User: The target is a CheW-like domain-containing protein from Bacteria, and the binder is an 80-residue minibinder.
Target sequence: MSQNENTAEDPMLQWVTYQLEDEFYGINVMQVQEVLRLMEIAPVPGAPSYVLGIINVRGNVVTVIDTRARFGLSTKEPDESSRIVIVEVSGHVIGMLVDSVAEVVYLRQSEIDTAPNISDDSSRFIQGVCNREKYLLILVDVNKLLNDEEISDINEL
Starting binder sequence: EPVYIEIEFNDLKYEDGQWTYEGEYIDKKGKKKKYKVFSLEEDEDDPDIYYLLVKYEKDGKEKKQAFKVKKESKLKLELQ

The two are predicted to dock like this:
Amino acid sequence: MSQNENTAEDPMLQWVTYQLEDEFYGINVMQVQEVLRLMEIAPVPGAPSYVLGIINVRGNVVTVIDTRARFGLSTKEPDESSRIVIVEVSGHVIGMLVDSVAEVVYLRQSEIDTAPNISDDSSRFIQGVCNREKYLLILVDVNKLLNDEEISDINEL
Amino acid sequence: EPVYIEIEFNDLKYEDGQWTYEGEYIDKKGKKKKYKVFSLEEDEDDPDIYYLLVKYEKDGKEKKQAFKVKKESKLKLELQ
């Protein structure tokens, strides 16, 4: 009989963490399709400012967004630590350029707190927070990462 | 009974911007199934610690699972 950490009353969920500036964010592992090292992103003329361009992943064209810009943070030049996290938002596959990806975190639902002041549209993608020893982990629901207008803008590319 | 996969750490391949490994396992029904490691990341502080993302099929649905592992030539990981 195996030790099952994922119980119906207090399920254990797994989060892939990524970094933007000095902040740490988590994406539920089930929402991550790929994690790619940096590759050349082909710019798209006329794209919204938060869109870096497109990449080709095994024959599929994927729009890559500047996640720092989408979160209202200062942008930076990508480096060898940068990753493109491929996710699906409202049926559309996109890439999120992030500063780094490394740690995976196992959290029970009971360990996730309500984020303070989550009440406006600019932070509606935040599901909660978890205090880790060295940092605050901000849990993100990628399904809420882009609003309907942003999805429409990306689809017109 | 738990279901395990075995990964030969030194056989991971770098393809299309990611480290990958593909293998097979026997599910609880005795059927051969496939799995894929689609991410390998090093821990920031401990060079012997790695993080793996694995995808596999269970009951007709794609499942994904994350693992924190210590580097060894062969890893034995329990699928949920």
């Amino acid at each position: 009989m195996s030790q099952n950490e994922n119980t119906a009353e207090d399920p254990m969920l797994q989060w892939v963490t990524y970094q933007l500036e000095d902040e740490f964010y988590g994406i539920n592992v089930m929402q991550v399709q790929e994690v790619l090292r940096l590759m050349e992103i082909a710019p798209v003329p006329g794209a919204p400012s938060y869109v870096l361009g497109i990449i080709n992943v095994r024959g599929n064209v994927v729009t890559v967004i500047d996640t720092r810009a989408r979160f209202g943070l200062s942008t930076k030049e990508p480096d060898e630590s940068s990753r493109i996290v491929i996710v699906e938002v409202s049926g559309h596959v996109i890439g999120m350029l992030v500063d780094s990806v490394a740690e995976v975190v196992y959290l029970r639902q009971s360990e996730i707190d309500t984020a303070p002041n989550i009440s406006d549209d600019s932070s509606r993608f935040i599901q909660g927070v978890c205090n880790r020893e060295k940092y605050l982990l901000i849990l993100v629901d990628v399904n809420k990462l882009l609003n309907d207008e942003e999805i429409s803008d990306i689809n017109e590319l | 009974e738990p279901v395990y996969i075995e990964i030969e750490f030194n056989d991971l391949k770098y393809e299309d911007g990611q480290w990958t490994y593909e293998g097979e396992y026997i599910d609880k029904k005795g059927k051969k199934k496939k799995y894929k490691v689609f991410s390998l990341e090093e821990d920031e502080d401990d060079p012997d610690i790695y993080y793996l993302l694995v995808k596999y099929e269970k009951d007709g649905k794609e499942k994904k699972q994350a693992f924190k592992v210590k580097k060894e030539s062969k890893l034995k990981l329990e699928l949920q």
Nobody has measured binding here; the structures and the effects of mutations alike are computed by a predictive model. Assess whether the L40S + L53I variant is likely to gain or lose affinity for the target.

Expert: In the parent, the binder's Leu40 and Leu53 sit on neighboring parts of its sheet. Leu40 only grazes the target's Arg37, while Leu53 packs against the target's Val16. The variant is likely to lose affinity, and by a large margin in the prediction. No reliable pose comes out, so the new contacts can't be read. L40S trades a greasy side chain for a small polar one, which may hurt, but the pair can't be separated. The parent stays as it was.

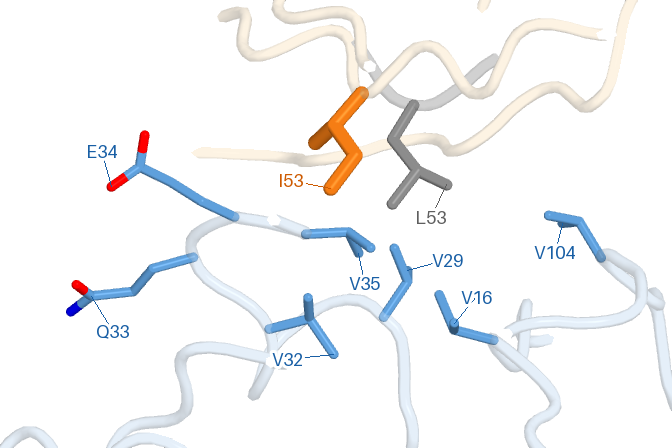
Close-up of L53I near the target's Val16, Val29 and Val35, with the old side chain gray, the new one orange and the target's residues blue. Here and below, any dashes link polar atoms that lie close in one sampled model; the discussion ignores those that don't recur across predictions.

User: Judge the E44K variant: does binding to the target drop?

Expert: Glu44 lies in a binder loop and makes no lasting contact with the target. No, predicted binding climbs. The new Lys44 side chain hydrogen-bonds to the target's Gln19, and the binder's Lys64 adds a hydrogen bond to the backbone of Met30. A long polar side chain finding a polar partner is the likely reason. E44K is carried forward into the new parent.

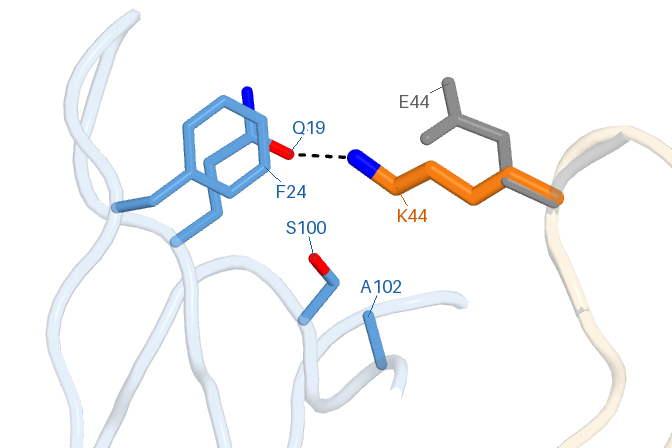
Close-up of E44K with the target's Gln19, Phe24, Ser100 and Ala102.

User: Does Q18S make this binder stickier to the target?

Expert: Gln18, on a binder strand, packs against the target's Arg58 in this parent. No, the variant is predicted to be less sticky. Ser18 makes only light contact with the target's Val35 and Leu36. Nearby, the binder's Ala66 stops packing on Gln14, its Glu41 starts packing on Val35, and its Lys36 ends up close to Arg58, which has the same charge. Serine is probably too short to replace what glutamine did. The parent keeps Gln18.

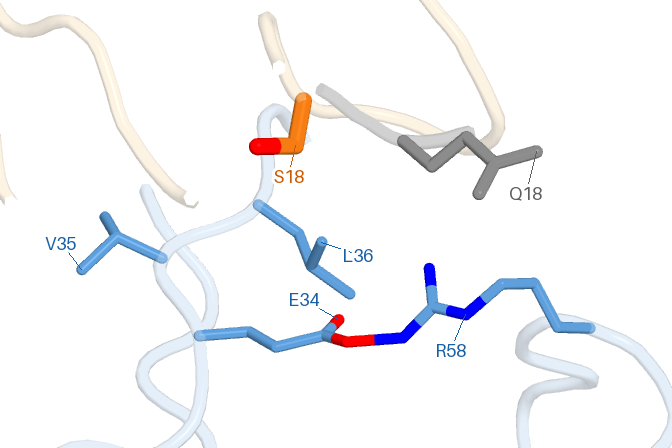
Close-up of Q18S with the target's Glu34, Val35, Leu36 and Arg58.

User: Tell me if L12F + K55R compromises binding.

Expert: Leu12 is in a binder loop with no steady target contact. Lys55, on a strand, just brushes the target's Gln33. It doesn't; the pair is predicted to strengthen binding. Phe12 still has no steady contact with the target. Arg55 hydrogen-bonds to the backbone of Gln33 and forms a salt bridge with Glu34, although it also sits near the like-charged Arg58. The opposite charges of Arg55 and Glu34 offer a plausible reason, but neither mutation is tested alone. Both join E44K in the new parent.

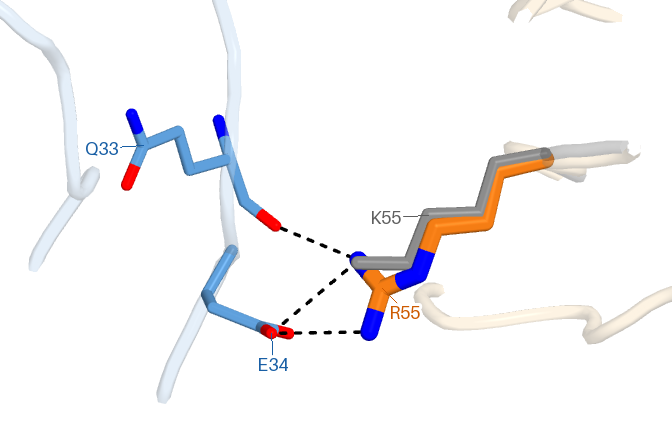
Close-up of K55R with the target's Gln33 and Glu34.

User: Assess whether the K63W + A66F variant is likely to gain or lose affinity for the target.

Expert: Both residues are on the binder's last interface strand. Lys63 lightly touches the target's Met30. Ala66 packs on Gln14 and Val104, and its backbone hydrogen-bonds to Gln14 and Tyr106. The variant is likely to lose affinity, with a large predicted drop. The pose is too uncertain to show new contacts. Two bulky aromatic rings may not fit where a small alanine sits close to the target, though the contacts can't say which mutation matters more. The parent is unchanged.

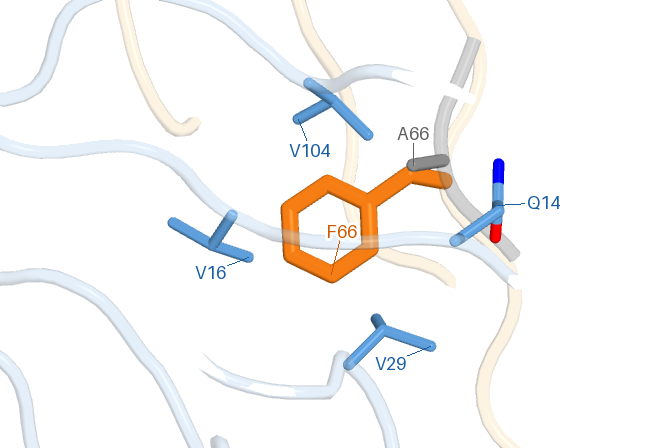
Close-up of A66F with the target's Gln14, Val16, Val29 and Val104.

User: Judge the S39I + K64R variant: does binding to the target drop?

Expert: On the binder's strands, Ser39 packs on the target's Val35. Lys64 packs on Val29 and Met30, and its side chain hydrogen-bonds to the backbones of Met30 and Val32. Yes, predicted binding drops. Ile39 now only skims Val35, while Arg64 keeps the old contacts and adds a salt bridge with the target's Glu88. Elsewhere, the binder's Gln18 gives up its hydrogen bonds to Glu34 and Arg58. Isoleucine's extra bulk may disturb the fit at position 39, but the two mutations came together. The parent keeps Ser39 and Lys64.

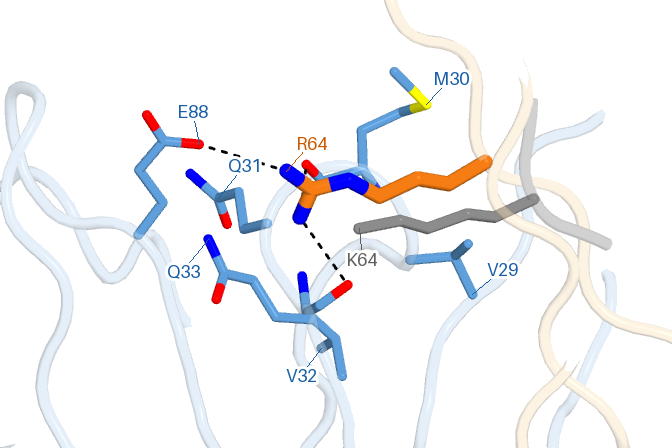
Close-up of K64R with the target's Val29, Met30, Val32 and Glu88.

User: Does E42Q make this binder stickier to the target?

Expert: Glu42, on a strand, makes only slight contact with the target's Ala102. No, it is predicted to be about equally sticky. Gln42 makes the same slight contact. Removing the charge probably matters little because no charged target partner is engaged there. The parent stays in place.

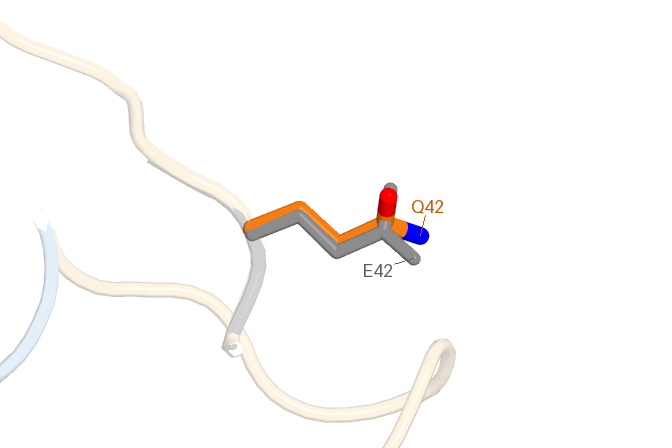
Close-up of E42Q, with no target residue close enough to be drawn.

User: Tell me if K36R compromises binding.

Expert: Lys36, on a strand, sits near the target's Arg58, positive beside positive. No, binding is predicted to stay intact. Arg36 occupies the same kind of position with the same unfavorable pairing. Since the charge is unchanged, a similar result makes sense. The parent keeps Lys36.

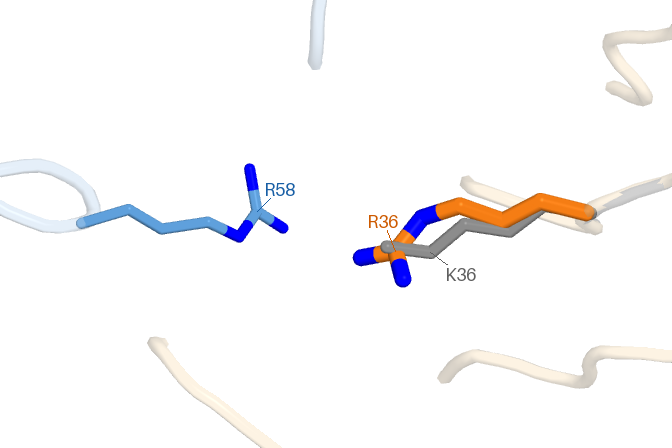
Close-up of K36R with the target's Arg58.

User: Assess whether the E42Q + K64R variant is likely to gain or lose affinity for the target.

Expert: Glu42 again has its faint contact with the target's Ala102. Lys64 packs on Val29 and Met30 and hydrogen-bonds through its side chain to the backbones of Met30 and Val32. Likely neither; the predicted affinity holds. Gln42 and Arg64 reproduce those contacts. Arginine, like lysine, is long and positively charged, which probably explains why it can stand in at position 64. It also makes K64R a less likely culprit in the S39I pair. The parent remains the same.

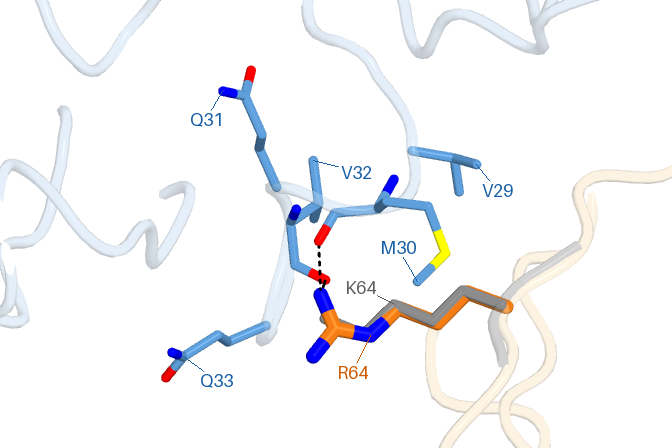
Close-up of K64R with the target's Val29, Met30 and Val32.

User: Judge the T20E + K36R variant: does binding to the target drop?

Expert: Thr20, on a binder strand, has no steady target contact, and Lys36 sits near the like-charged Arg58. Yes, predicted binding drops, and by a lot. On paper the new contacts look attractive: Glu20 forms a salt bridge with the target's Arg58, and Arg36 forms one with Glu34. Against that, the binder's Gln18 loses its hydrogen bond to Glu34, and its Glu41 moves its packing from Ala102 to Arg83. These changes don't explain so large a loss. K36R alone looked neutral, so suspicion falls on T20E or on the combination. The parent is kept.

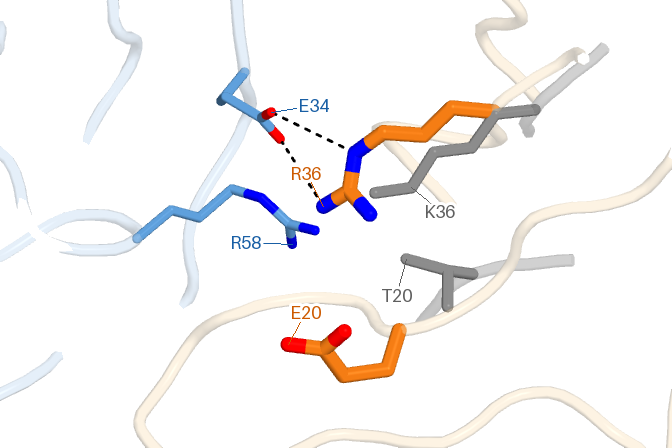
Close-up of K36R and T20E with the target's Glu34 and Arg58.

User: Does Q18S make this binder stickier to the target, now that the parent carries L12F and K55R?

Expert: In this parent, Gln18 hydrogen-bonds to the target's Glu34 and Arg58 and packs on Leu36. No, it is predicted to be about equally sticky. Ser18 retains only light touches on Val35 and Leu36. The same mutation looked harmful in the earlier parent, so its effect depends on the surroundings. Arg55 now engages Glu34 too, which may make Gln18 less essential. The parent still keeps Gln18.

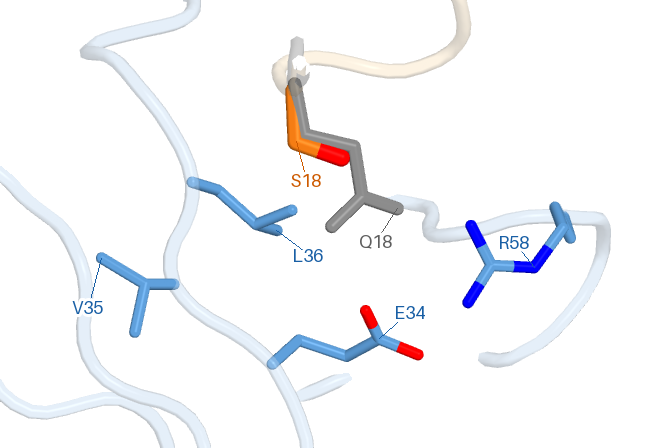
Close-up of Q18S in the newer parent, with the target's Glu34, Val35, Leu36 and Arg58.

User: Tell me if D16Y compromises binding.

Expert: Asp16, in a binder loop, packs on the target's Arg58. No, binding is predicted to be intact. Tyr16 still packs on Arg58. The binder's Gln18 loses its contacts with Glu34, Leu36 and Arg58 but picks up hydrogen bonds to Arg37 and the backbone of Val35. Tyrosine gives up the negative charge but offers a large aromatic surface to Arg58, a possible reason the trade evens out. The parent keeps Asp16.

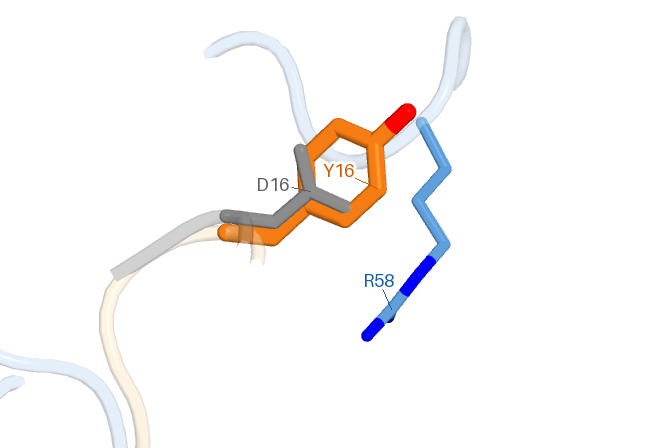
Close-up of D16Y with the target's Arg58.

User: Assess whether the F67R variant is likely to gain or lose affinity for the target.

Expert: Phe67, on the binder's last interface strand, lightly touches the target's Val104 and Tyr106. The variant is likely to lose affinity, with a large predicted drop. Arg67 has no steady target contact. The binder's Gln18 loses its hydrogen bonds to Glu34 and Arg58, and its Phe38 stops packing on Gln33, while Glu15 and Asp16 gain contacts with Arg58. Replacing a greasy ring with a charged chain is the likely problem, although Phe67's light contacts alone don't account for the size of the loss. The parent stands.

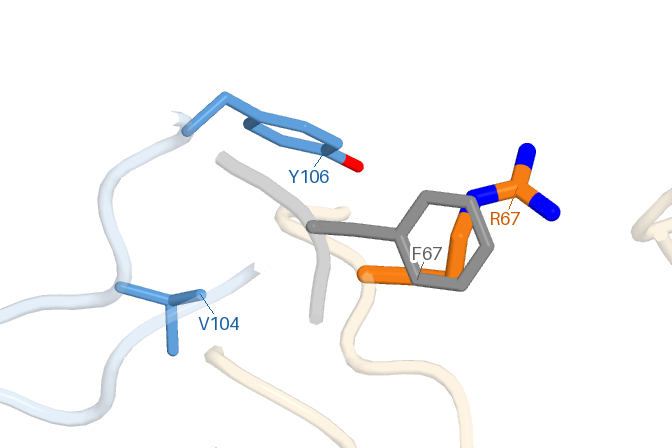
Close-up of F67R with the target's Val104 and Tyr106.

User: Judge the E62I variant: does binding to the target drop?

Expert: Glu62, on the same strand, scarcely reaches the target's Met30. No, predicted binding holds steady. Ile62 touches Met30 just as lightly. With so little contact either way, swapping charge for grease probably has little to act on. The parent doesn't change.

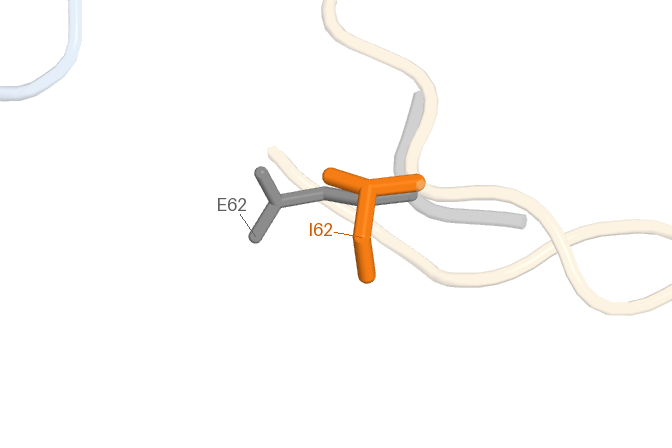
Close-up of E62I, with no target residue close enough to be drawn.

User: Does E41A + K64I make this binder stickier to the target?

Expert: Glu41, on a strand, forms a salt bridge with the target's Arg83 and packs on Val101 and Ala102. Lys64 packs on Val29 and Met30 and hydrogen-bonds to the backbones of Met30 and Val32. No, it is predicted to be much less sticky. The pose is not reliable enough to list new contacts. Neither alanine nor isoleucine can supply the charge or side-chain hydrogen bonds of the residues it replaces, a likely cause, but the two losses can't be weighed separately. The parent keeps both residues.

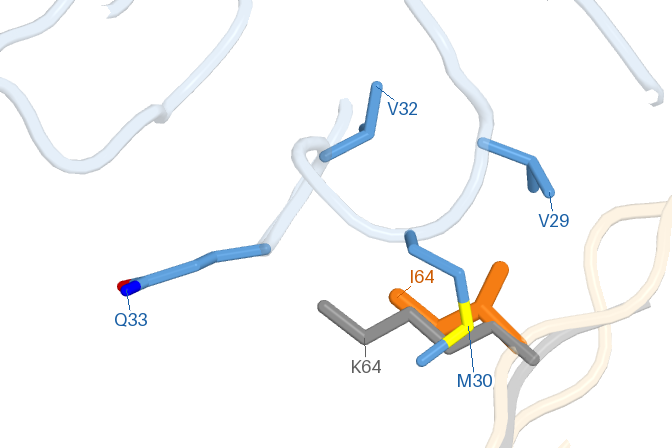
Close-up of K64I, laid onto the earlier design's pose, with the target's Val29, Met30, Val32 and Gln33.

User: Tell me if Y14F compromises binding.

Expert: Tyr14, on a strand, packs on the target's Arg37. No, binding is predicted to be intact. Phe14 packs on Arg37 as well. The aromatic ring appears to be what counts here, with the hydroxyl adding little. The parent keeps Tyr14.

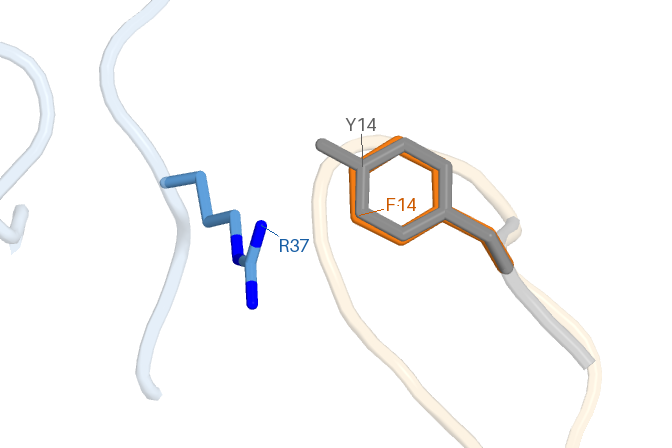
Close-up of Y14F with the target's Arg37.

User: Assess whether the F38K variant is likely to gain or lose affinity for the target.

Expert: Phe38, on a strand, packs on the target's Gln33 and Glu34. The variant is likely to lose affinity, and the predicted loss is large. Lys38 does form a salt bridge with Glu34, but it stops packing on Gln33 and comes near the like-charged Arg58. The binder's Gln18 also loses its contacts with Glu34, Leu36 and Arg58; D16Y lost those too without a predicted penalty. The missing aromatic surface is therefore the likelier cause, and one salt bridge seems not to repay it. The parent keeps Phe38.

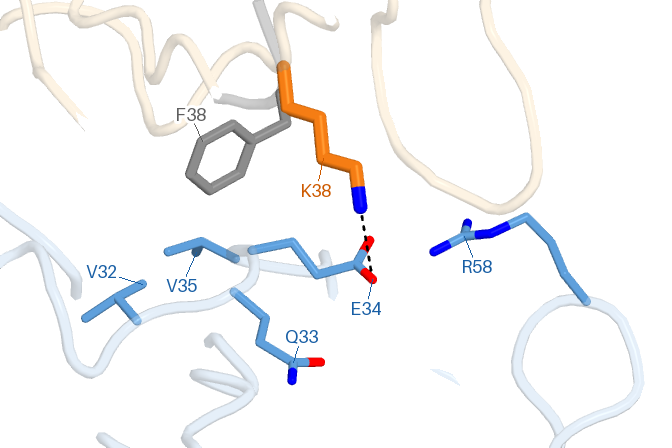
Close-up of F38K with the target's Val32, Gln33, Glu34 and Arg58.

User: Judge the Q18M + L40Y variant: does binding to the target drop?

Expert: Gln18 hydrogen-bonds to the target's Glu34 and Arg58 and packs on Leu36, while Leu40 grazes Arg37. Yes, predicted binding drops. Met18 packs on Glu34 and Leu36, and the backbone of Tyr40 hydrogen-bonds to Arg37. The binder's Glu41 shifts its packing from Ala102 to Arg83. Methionine can't make glutamine's side-chain hydrogen bonds, which may contribute, but the effect of L40Y is not isolated. The parent remains.

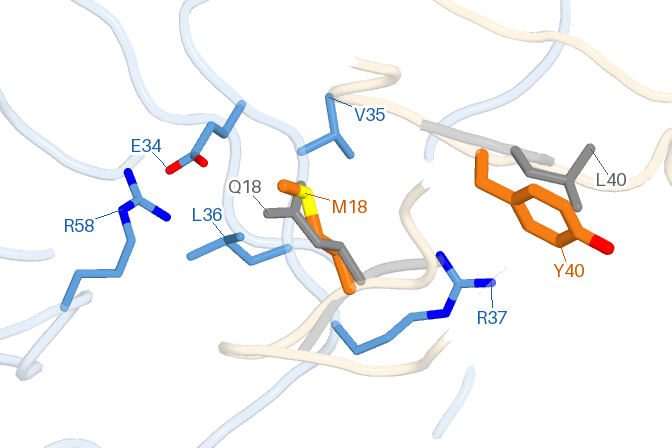
Close-up of Q18M and L40Y with the target's Glu34, Leu36, Arg37 and Arg58.

User: Does G17L + Q18E make this binder stickier to the target?

Expert: Gly17, in a loop, shares a backbone-to-backbone hydrogen bond with the target's Arg37. Gln18 hydrogen-bonds to Glu34 and Arg58 and packs on Leu36. No, it is predicted to be much less sticky. Leu17 packs on the target's Met39 but loses the bond to Arg37, and Glu18 makes only light contacts, including with Leu36 and Arg58. Putting a bulky side chain where glycine had none may disturb the loop, though the mutations can't be judged apart. The parent is retained.

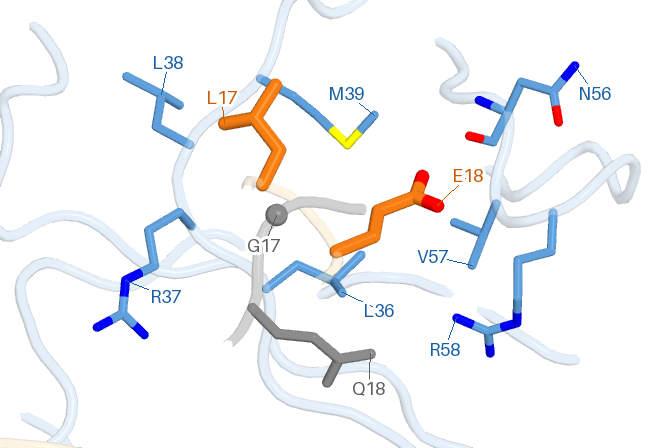
Close-up of G17L and Q18E with the target's Leu36, Arg37, Met39 and Arg58.

User: Which design stands as the best overall?

Expert: The starting binder with E44K, L12F and K55R. It is predicted to bind better than the start, and its modelled interface is confident. In this final model, Lys44 hydrogen-bonds to the target's Ser100 rather than Gln19.
Final binder sequence: EPVYIEIEFNDFKYEDGQWTYEGEYIDKKGKKKKYKVFSLEEDKDDPDIYYLLVRYEKDGKEKKQAFKVKKESKLKLELQ

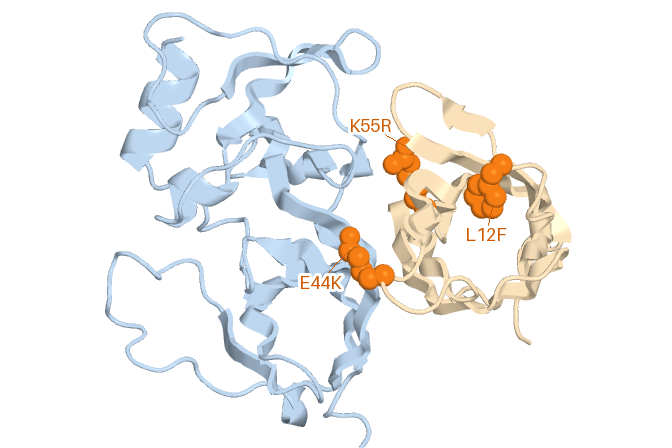
The whole final complex, with the target pale blue, the binder pale orange and the side chains that differ from the start shown as orange spheres.

User: What does this target want from a binder?

Expert: The predictions favor an aromatic side chain at position 38, facing the target's Gln33 and Glu34, and at position 67, near Val104 and Tyr106. A positive charge at either position is the clearest thing to avoid, since each was tested alone with a large predicted loss. Position 14 also seems to suit an aromatic ring against Arg37, where Tyr and Phe look equivalent.

Around that core, charge and reach appear useful. Position 44 favors Lys over Glu. Arg55 looks well matched to Glu34, though its benefit was seen only alongside L12F. Position 64 accepts Lys or Arg, both able to reach the backbones of Met30 and Val32. Glu41 pairs with Arg83 and is probably worth keeping, but its loss was tested only together with that of Lys64.

Small residues at 17, 39 and 66 are the cautious choice; larger ones appeared only in pairs that fared worse. Leu53, packed on Val16, is likewise best left alone until tested singly. Position 18 is less settled: Ser looked worse in one parent and neutral in the next.

Positions 16, 36, 42 and 62 tolerated the single mutations tried, so they offer room for change rather than obvious gains. The warning from T20E + K36R is that new salt bridges alone don't guarantee better predicted binding.